Designing a minibinder against a predicted hydrocarbon binding protein from Desemzia

The target is a predicted hydrocarbon binding protein from Desemzia that contains a 4VR domain.

Target sequence: MKSLKKKLKPEEFNSALIDTPVNLFGHELIRTELLTNLLGKDAEAILYWAGKELARNHPLTSYEEVVQFFEQASFGTLDRTKEKRSSSTYSLYGKLIDLRLSQKEPVFSLEAGFLAEQMQQINGVYAEAYAEVIKNKTVLITLKWDNKDLVEMNQNN

Starting binder sequence: MLYIIRLPIKEEERSLSRKRLVRFFLRNYEFDMFLYLFSKGVSDDEIFKVQRAIQRGRFRYYVKDNIVELEVYVPD

Here is the predicted structure of the unmutated complex.
């Protein structure tokens, strides 16, 4: 008799993955070495927009959920260090981040694009971000927005 | 500047209302749009302007044979 196997819903699939450890080496082969070689000189631009797309597929409702996602996805530990009227600064750190910073020209635009899109959705205003490596020790992500620049699809209708 | 973008859509996506189709397109096709324009040599900065124009409703679109064509106006 054929088994009555049920396909997992997306949220059940994600939950199963979150609890399953993998070797960091394999993770980094895909995230940094493979992607960098495939994308070449365009990696920074392409990964930023890819990060925005990834965020749209994993919508979050609060900054706290964004921080949790960063941990679960191995993006790193995210900490908001400054907040101004139309910008915020975030520190991105952790063991994985330290390892990447030991390499030549690491790219963090994926994380910046993800953050920009999530915060845009959460706050309802258009936002952009960029990541920068300060003195090869610190990754900062700067989020900028204009409070009058409302996302049309988040307006009343 | 006028940007013309042609992307395939699935049969079920032909029936969405215009407002829902725009939301669906931006959510699901933004990266495809980026890749299309980027492959044409459009700068990352200009692609940001195209995305903004779409979010601000400065475009027309029509569907023919499971192809959506966006005509997006970006002021200089």
């Amino acid at each position: 008799m054929k088994s009555l196997k049920k396909k997992l819903k997306p949220e059940e699939f994600n939950s199963a993955l979150i609890d399953t450890p993998v070797n960091l080496f394999g993770h980094e082969l895909i995230r940094t070495e493979l992607l960098t070689n495939l994308l070449g000189k365009d990696a920074e631009a392409i990964l930023y927009w890819a990060g925005k797309e990834l965020a749209r597929n994993h919508p979050l409702t609060s900054y706290e959920e964004v921080v949790q996602f960063f941990e679960q996805a191995s993006f790193g530990t995210l900490d908001r260090t400054k907040e101004k009227r139309s910008s915020s600064t975030y520190s991105l750190y952790g063991k994985l981040i330290d390892l990447r910073l030991s390499q030549k020209e690491p790219v963090f635009s994926l994380e910046a694009g993800f953050l920009a899109e999530q915060m845009q959705q959460i706050n309802g205003v258009y936002a952009e971000a960029y990541a920068e490596v300060i003195k090869n020790k610190t990754v900062l992500i700067t989020l900028k927005w204009d409070n009058k620049d409302l996302v049309e699809m988040n307006q009343n209708n | 500047m006028l940007y013309i973008i042609r992307l395939p859509i699935k049969e079920e996506e032909r029936s969405l209302s215009r407002k829902r189709l725009v939301r669906f397109f931006l959510r699901n096709y933004e990266f495809d749009m980026f890749l299309y324009l980027f492959s044409k040599g459009v700068s990352d900065d200009e692609i940001f302007k195209v995305q903004r124009a779409i979010q601000r409703g400065r475009f027309r679109y029509y569907v023919k044979d499971n192809i959506v064509e966006l005509e997006v106006y970006v002021p200089d």

All structures and binding changes described here are computed predictions, not measurements.

Q: What happens when the binder takes E30W in helix 2 and I47W in helix 3?

A: The pair is predicted to be damaging. Originally, E30 lies against target W49 and forms a salt bridge with target R56, while I47 also rests on W49. The variant cannot be placed reliably on the target. Lost charge pairing or crowding around W49 could be responsible, and the starting design remains the incumbent.

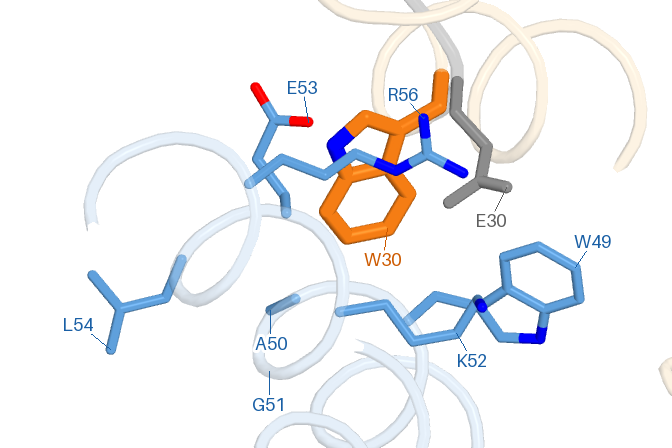
E30W laid onto the earlier design's pose near target W49, K52, E53 and R56, with the old side chain gray, the new one orange and target residues blue. These views use one predicted model apiece and draw its polar contacts as dashes; the text follows the consensus of the predictions, so the two can differ.

Q: How does the binder fare with K10S in a loop and F24Y in helix 2?

A: This combination is predicted to be advantageous and becomes the incumbent. Neither position touches the target consistently, before or after. The binder shifts, however: its E30 now leans on target R56, and its R52 trades a salt bridge with target D149 for one with E128. The benefit seems indirect and cannot be assigned to either substitution.

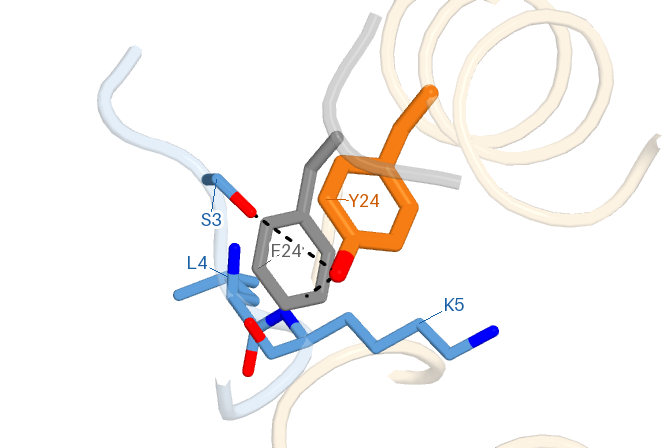
F24Y with target S3, L4 and K5.

Q: What does E30W do on its own?

A: It is predicted to be severely damaging and is discarded. In the incumbent, binder E30 sits against target W49 and R56 and forms salt bridges with target K52 and R56. With tryptophan, no dependable binding arrangement emerges. A bulky, neutral ring probably suits this positively charged spot poorly.

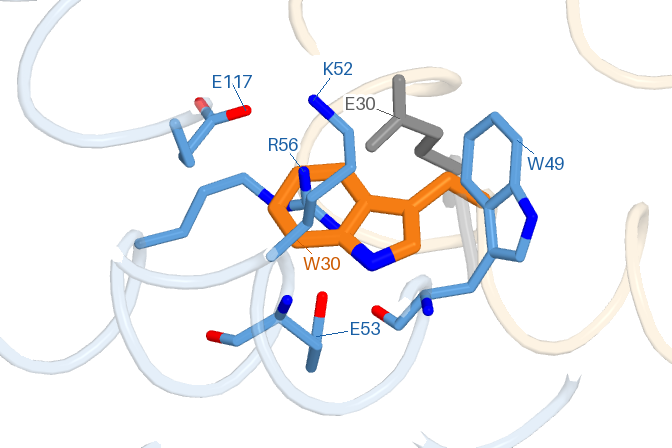
E30W laid onto the earlier design's pose, with target W49, K52, E53, R56 and E117.

Q: What about R27I, also in the binder's helix 2?

A: This substitution is predicted to be very damaging and is dropped. Binder R27 only grazes target R56, yet the isoleucine variant has no reliable position on the target. So faint a contact does not explain so large an effect.

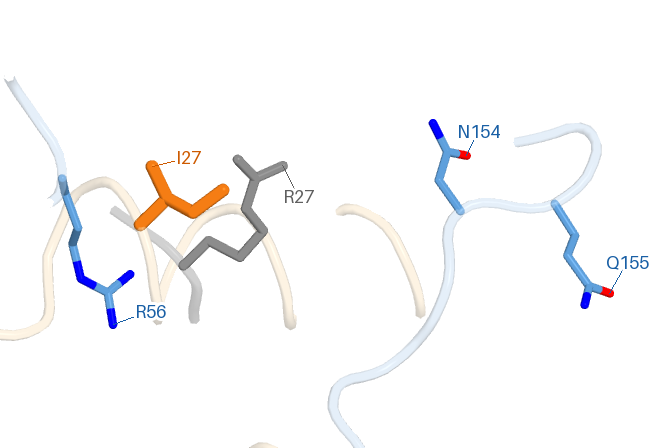
R27I with target R56, N154 and Q155.

Q: How does Q55H in the binder's helix 3 compare with the incumbent?

A: Histidine is predicted to be advantageous and is carried forward. Both side chains rest on target Y126, but a flat histidine ring may fit the tyrosine better than a flexible glutamine does. Binder R23 also gains a salt bridge with target E152, which may contribute.

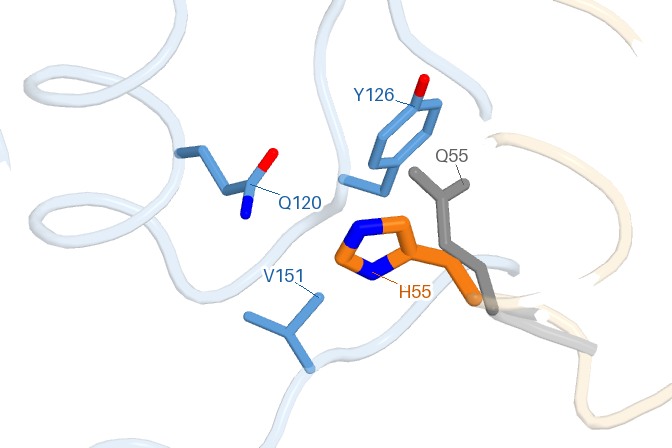
Q55H with target Q120, Y126 and V151.

Q: What follows from F34I in the binder's helix 2?

A: The change is predicted to be highly damaging, so F34 stays. Phenylalanine spans target A45, I46 and W49, whereas isoleucine reaches only W49. The binder moves, and its E30 loses both its contact with W49 and its salt bridge with target K52. New contacts, including binder L35 against target I46, do not compensate. This hydrophobic patch appears to need the ring's breadth.

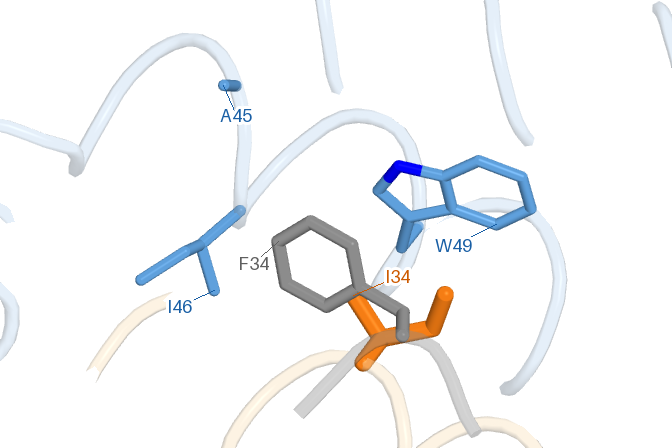
F34I with target A45, I46 and W49.

Q: What is the effect of Y29L in the same helix?

A: It is predicted to be tolerated, with no clear change, and the incumbent stands. Neither side chain at binder position 29 keeps a lasting contact with the target. Although the binder shifts, the interface seems to depend little on this ring.

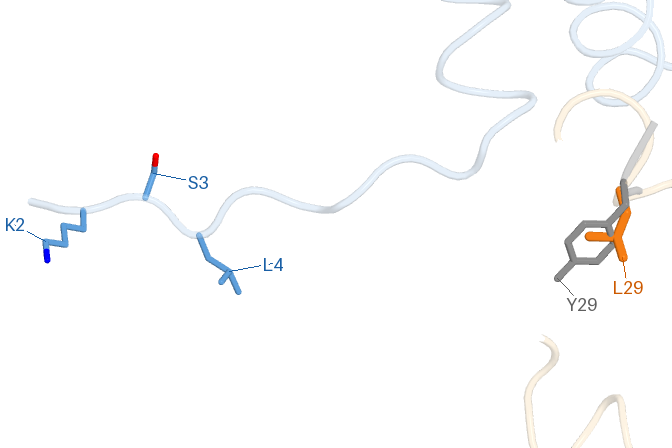
Y29L with target K2, S3 and L4.

Q: How do Q51M and R52A fare together in the binder's helix 3?

A: The prediction is that they are tolerated, without a gain, so neither is adopted. Methionine keeps glutamine's contact with target W49. Alanine still touches target Y126 but cannot form arginine's salt bridge with E128, and binder F38 loses touch with target A45 and I46. That bridge looks dispensable here, though methionine could be masking a cost.

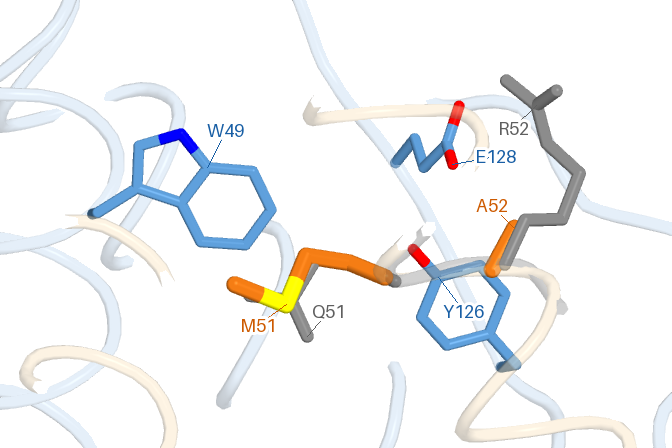
R52A and Q51M with target W49, Y126 and E128.

Q: What if the binder receives F34L and R52F?

A: This variant is predicted to be severely damaging and is set aside. It replaces the ring covering target A45, I46 and W49, along with the arginine paired with target E128, and the modelled complex becomes uncertain. The isoleucine result makes position 34 the likelier culprit, but the two effects are not separated.

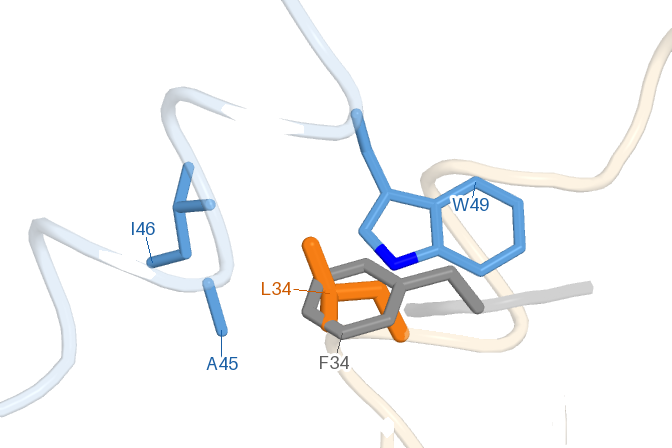
F34L with target A45, I46 and W49.

Q: What comes of L26I in the binder's helix 2?

A: The swap is predicted to be advantageous and joins the incumbent. Neither leucine nor isoleucine has a consistent partner on the target, so the contacts offer no explanation.

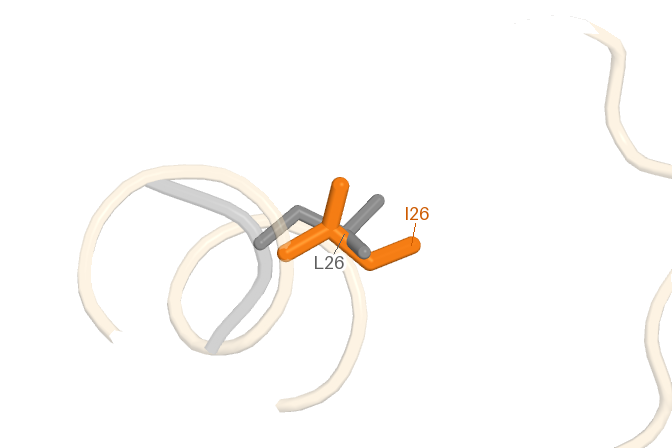
L26I, with no target residue close enough to be drawn.

Q: How does the binder respond to F34L paired with H55M?

A: Together they are predicted to be strongly damaging, and both are rejected. Binder F34 had covered target A45, I46 and W49, and H55 had rested on target Y126. With both rings gone, the binder finds no convincing placement. This again casts suspicion on losing F34, although methionine may share the blame.

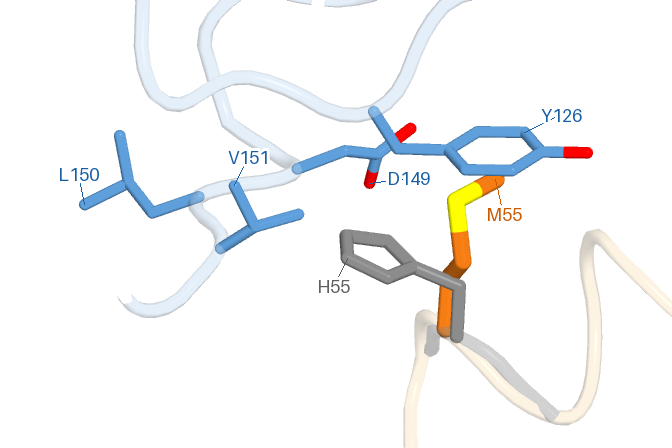
H55M laid onto the earlier design's pose, with target Y126, D149, L150 and V151.

Q: What happens with E30R in the binder's helix 2?

A: Arginine is predicted to be very damaging, so glutamate remains. It would put a positive charge beside target K52 and R56, both salt-bridge partners of binder E30, and no trustworthy complex results. Target E117 is also nearby, but the attraction to those two basic residues seems to matter more than repulsion from this acid.

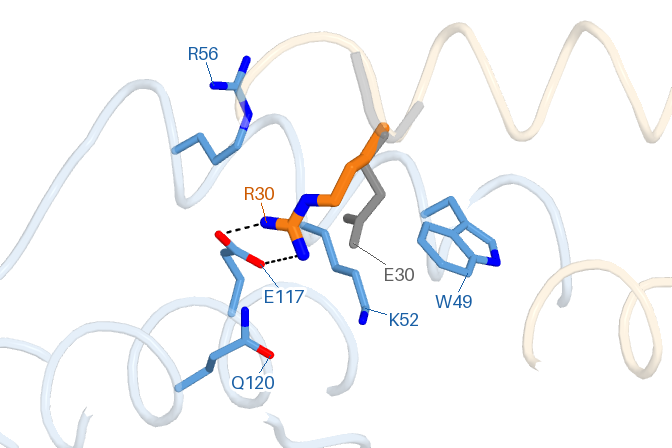
E30R with target W49, K52, R56, E117 and Q120.

Q: What do D44F and R52I do in the binder's helix 3?

A: They are predicted to be highly damaging and are not kept. Binder D44, which initially hydrogen-bonds to target W49, only brushes A45 in the incumbent, while R52 contacts target Y126 and E128. The variant's placement is unreliable. Since the earlier R52A variant manages without the E128 bridge, bulk at 44 or branching at 52 may be the trouble.

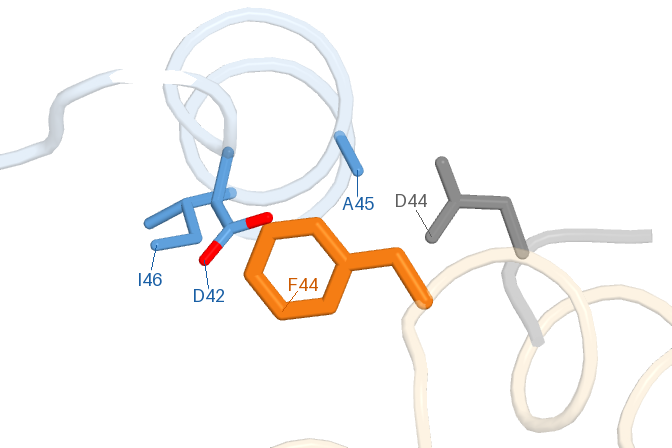
D44F with target D42, A45 and I46.

Q: And D44N with Q51V, in the same helix?

A: This pair is predicted to be advantageous and forms the new incumbent. Binder N44 settles against target A45 and hydrogen-bonds to W49. V51 retains glutamine's contact with W49 and adds target Y126. A neutral amide may sit more comfortably than aspartate near target D42, and valine offers a nonpolar surface to both rings. Either or both could supply the gain.

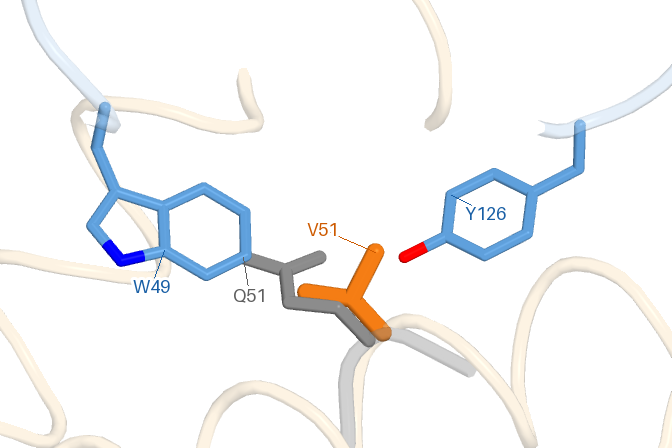
Q51V with target W49 and Y126.

Q: What results from V51E and R56K in the binder's helix 3?

A: The combination is predicted to be damaging, leaving the incumbent in place. Binder E51 still touches target W49 and Y126, but brings a charge between aromatic rings. Binder K56 preserves the salt bridge with target D149 while losing arginine's close packing against it. Either could explain the decline, which a new contact between binder R52 and target E128 does not offset.

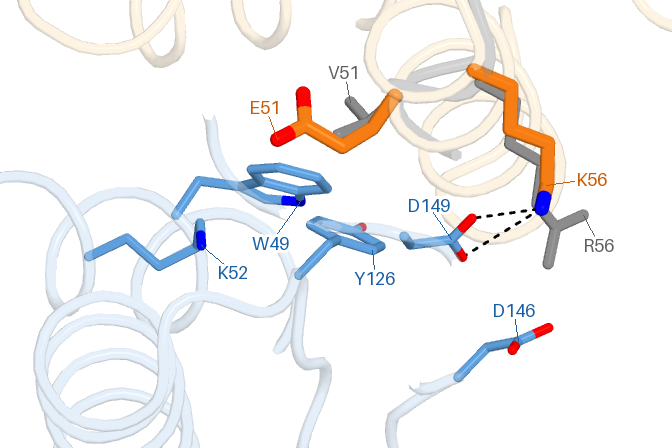
V51E and R56K with target W49, K52, Y126, D146 and D149.

Q: How does V51F compare?

A: Phenylalanine is predicted to be tolerated but no better, so valine stays. The ring touches target W49 but gives up Y126. As the binder shifts, its R52 also moves off Y126 and against target E128. Position 51 apparently accommodates extra bulk without profiting from it.

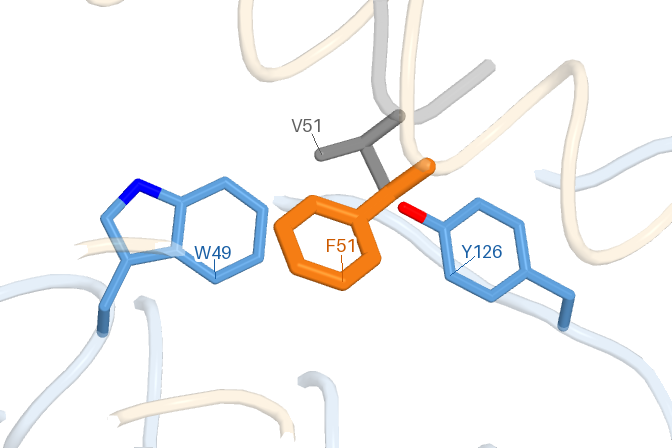
V51F with target W49 and Y126.

Q: What does E30L do in the binder's helix 2?

A: It is predicted to be severely damaging and is discarded. Leucine still lies against target W49 and R56 but forms neither of glutamate's salt bridges. Also lost are the links from binder R23 to target E152, from the backbone of binder R27 to target R56, and from binder V51 to target Y126. Packing without the negative charge appears insufficient.

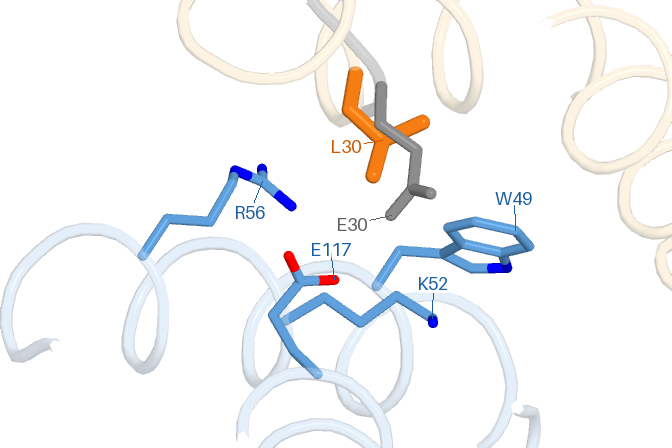
E30L with target W49, K52, R56 and E117.

Q: What about E30K combined with N44L?

A: The variant is predicted to be very damaging and is dropped. Lysine reverses the charge facing target K52 and R56, and leucine cannot make asparagine's hydrogen bond to target W49. No reliable complex is found. Given the E30R result, charge reversal could suffice, leaving the cost of N44L unknown.

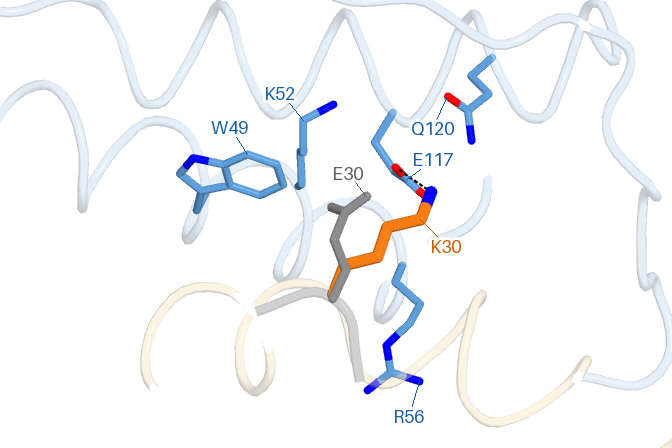
E30K with target W49, K52, R56, E117 and Q120.

Q: How does the binder fare with E30V and F48T?

A: These substitutions are predicted to be strongly damaging, and the incumbent holds. Binder V30 makes no salt bridges and hardly reaches target W49 and R56. T48 gives up phenylalanine's contacts with target Y48 and W49, though it still touches E128 and gains a backbone hydrogen bond with Y126. Binder R52 also loses its bridge to target E128. Both substitutions plausibly contribute, but neither is tested alone.

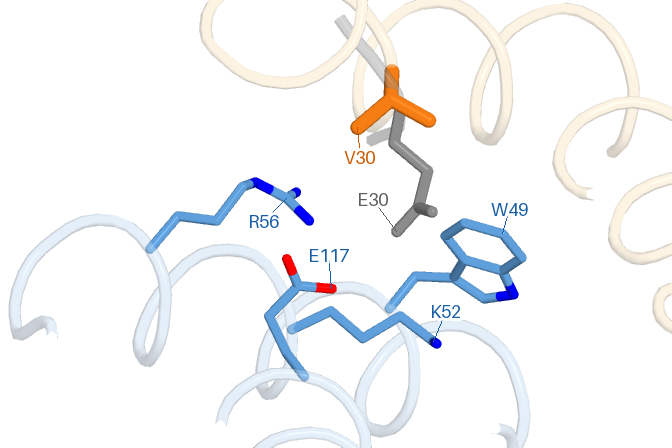
E30V with target W49, K52, R56 and E117.

Q: Which design is best overall?

A: It is the incumbent carrying K10S, F24Y, L26I, D44N, Q51V and Q55H. It is predicted to bind far better than the starting design, and its interface is modelled with confidence.

Final binder sequence: MLYIIRLPISEEERSLSRKRLVRYFIRNYEFDMFLYLFSKGVSNDEIFKVVRAIHRGRFRYYVKDNIVELEVYVPD

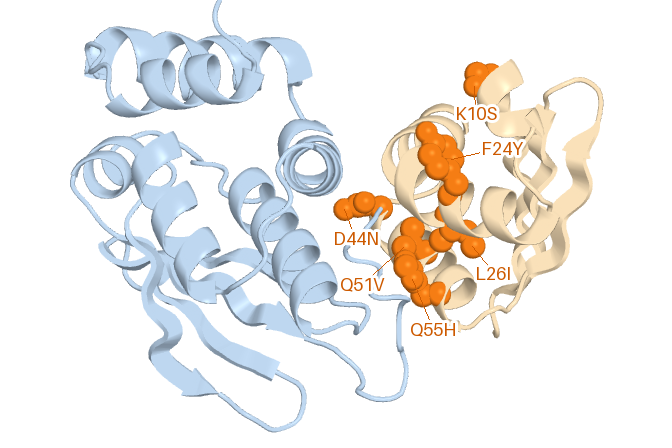
The whole final complex, with the target pale blue, the binder pale orange and the side chains that differ from the start as orange spheres.

Q: What does this target want from a binder?

A: The predictions favor a hydrophobic surface wrapped around target W49. Binder F31, F34, I47, F48 and V51 all touch that ring, and F34 and F38 cover the neighboring A45 and I46. The evidence for an aromatic side chain is strongest at 34. F31 and F38 are never varied, and I47 and F48 change only alongside E30, so their roles rest on the modelled contacts.

The clearest preference is for glutamate at binder position 30, pairing with target K52 and R56. Every replacement tried, whether aromatic, aliphatic or positive, appears in a damaging variant. Around the edges, the predictions favor histidine at 55 against target Y126 and, as a pair, asparagine at 44 and valine at 51. Binder R23, R52 and R56 meet target E152, E128 and D149 respectively, though the R52 bridge seems negotiable.

On this computed evidence, avoid neutralizing or reversing E30, shrinking F34, or putting isoleucine at 27. Be cautious with large hydrophobic residues at 44 and a charge at 51, which are tested only in pairs. Positions with no lasting target contact also deserve attention, since L26I and the K10S and F24Y pair both improve predicted binding.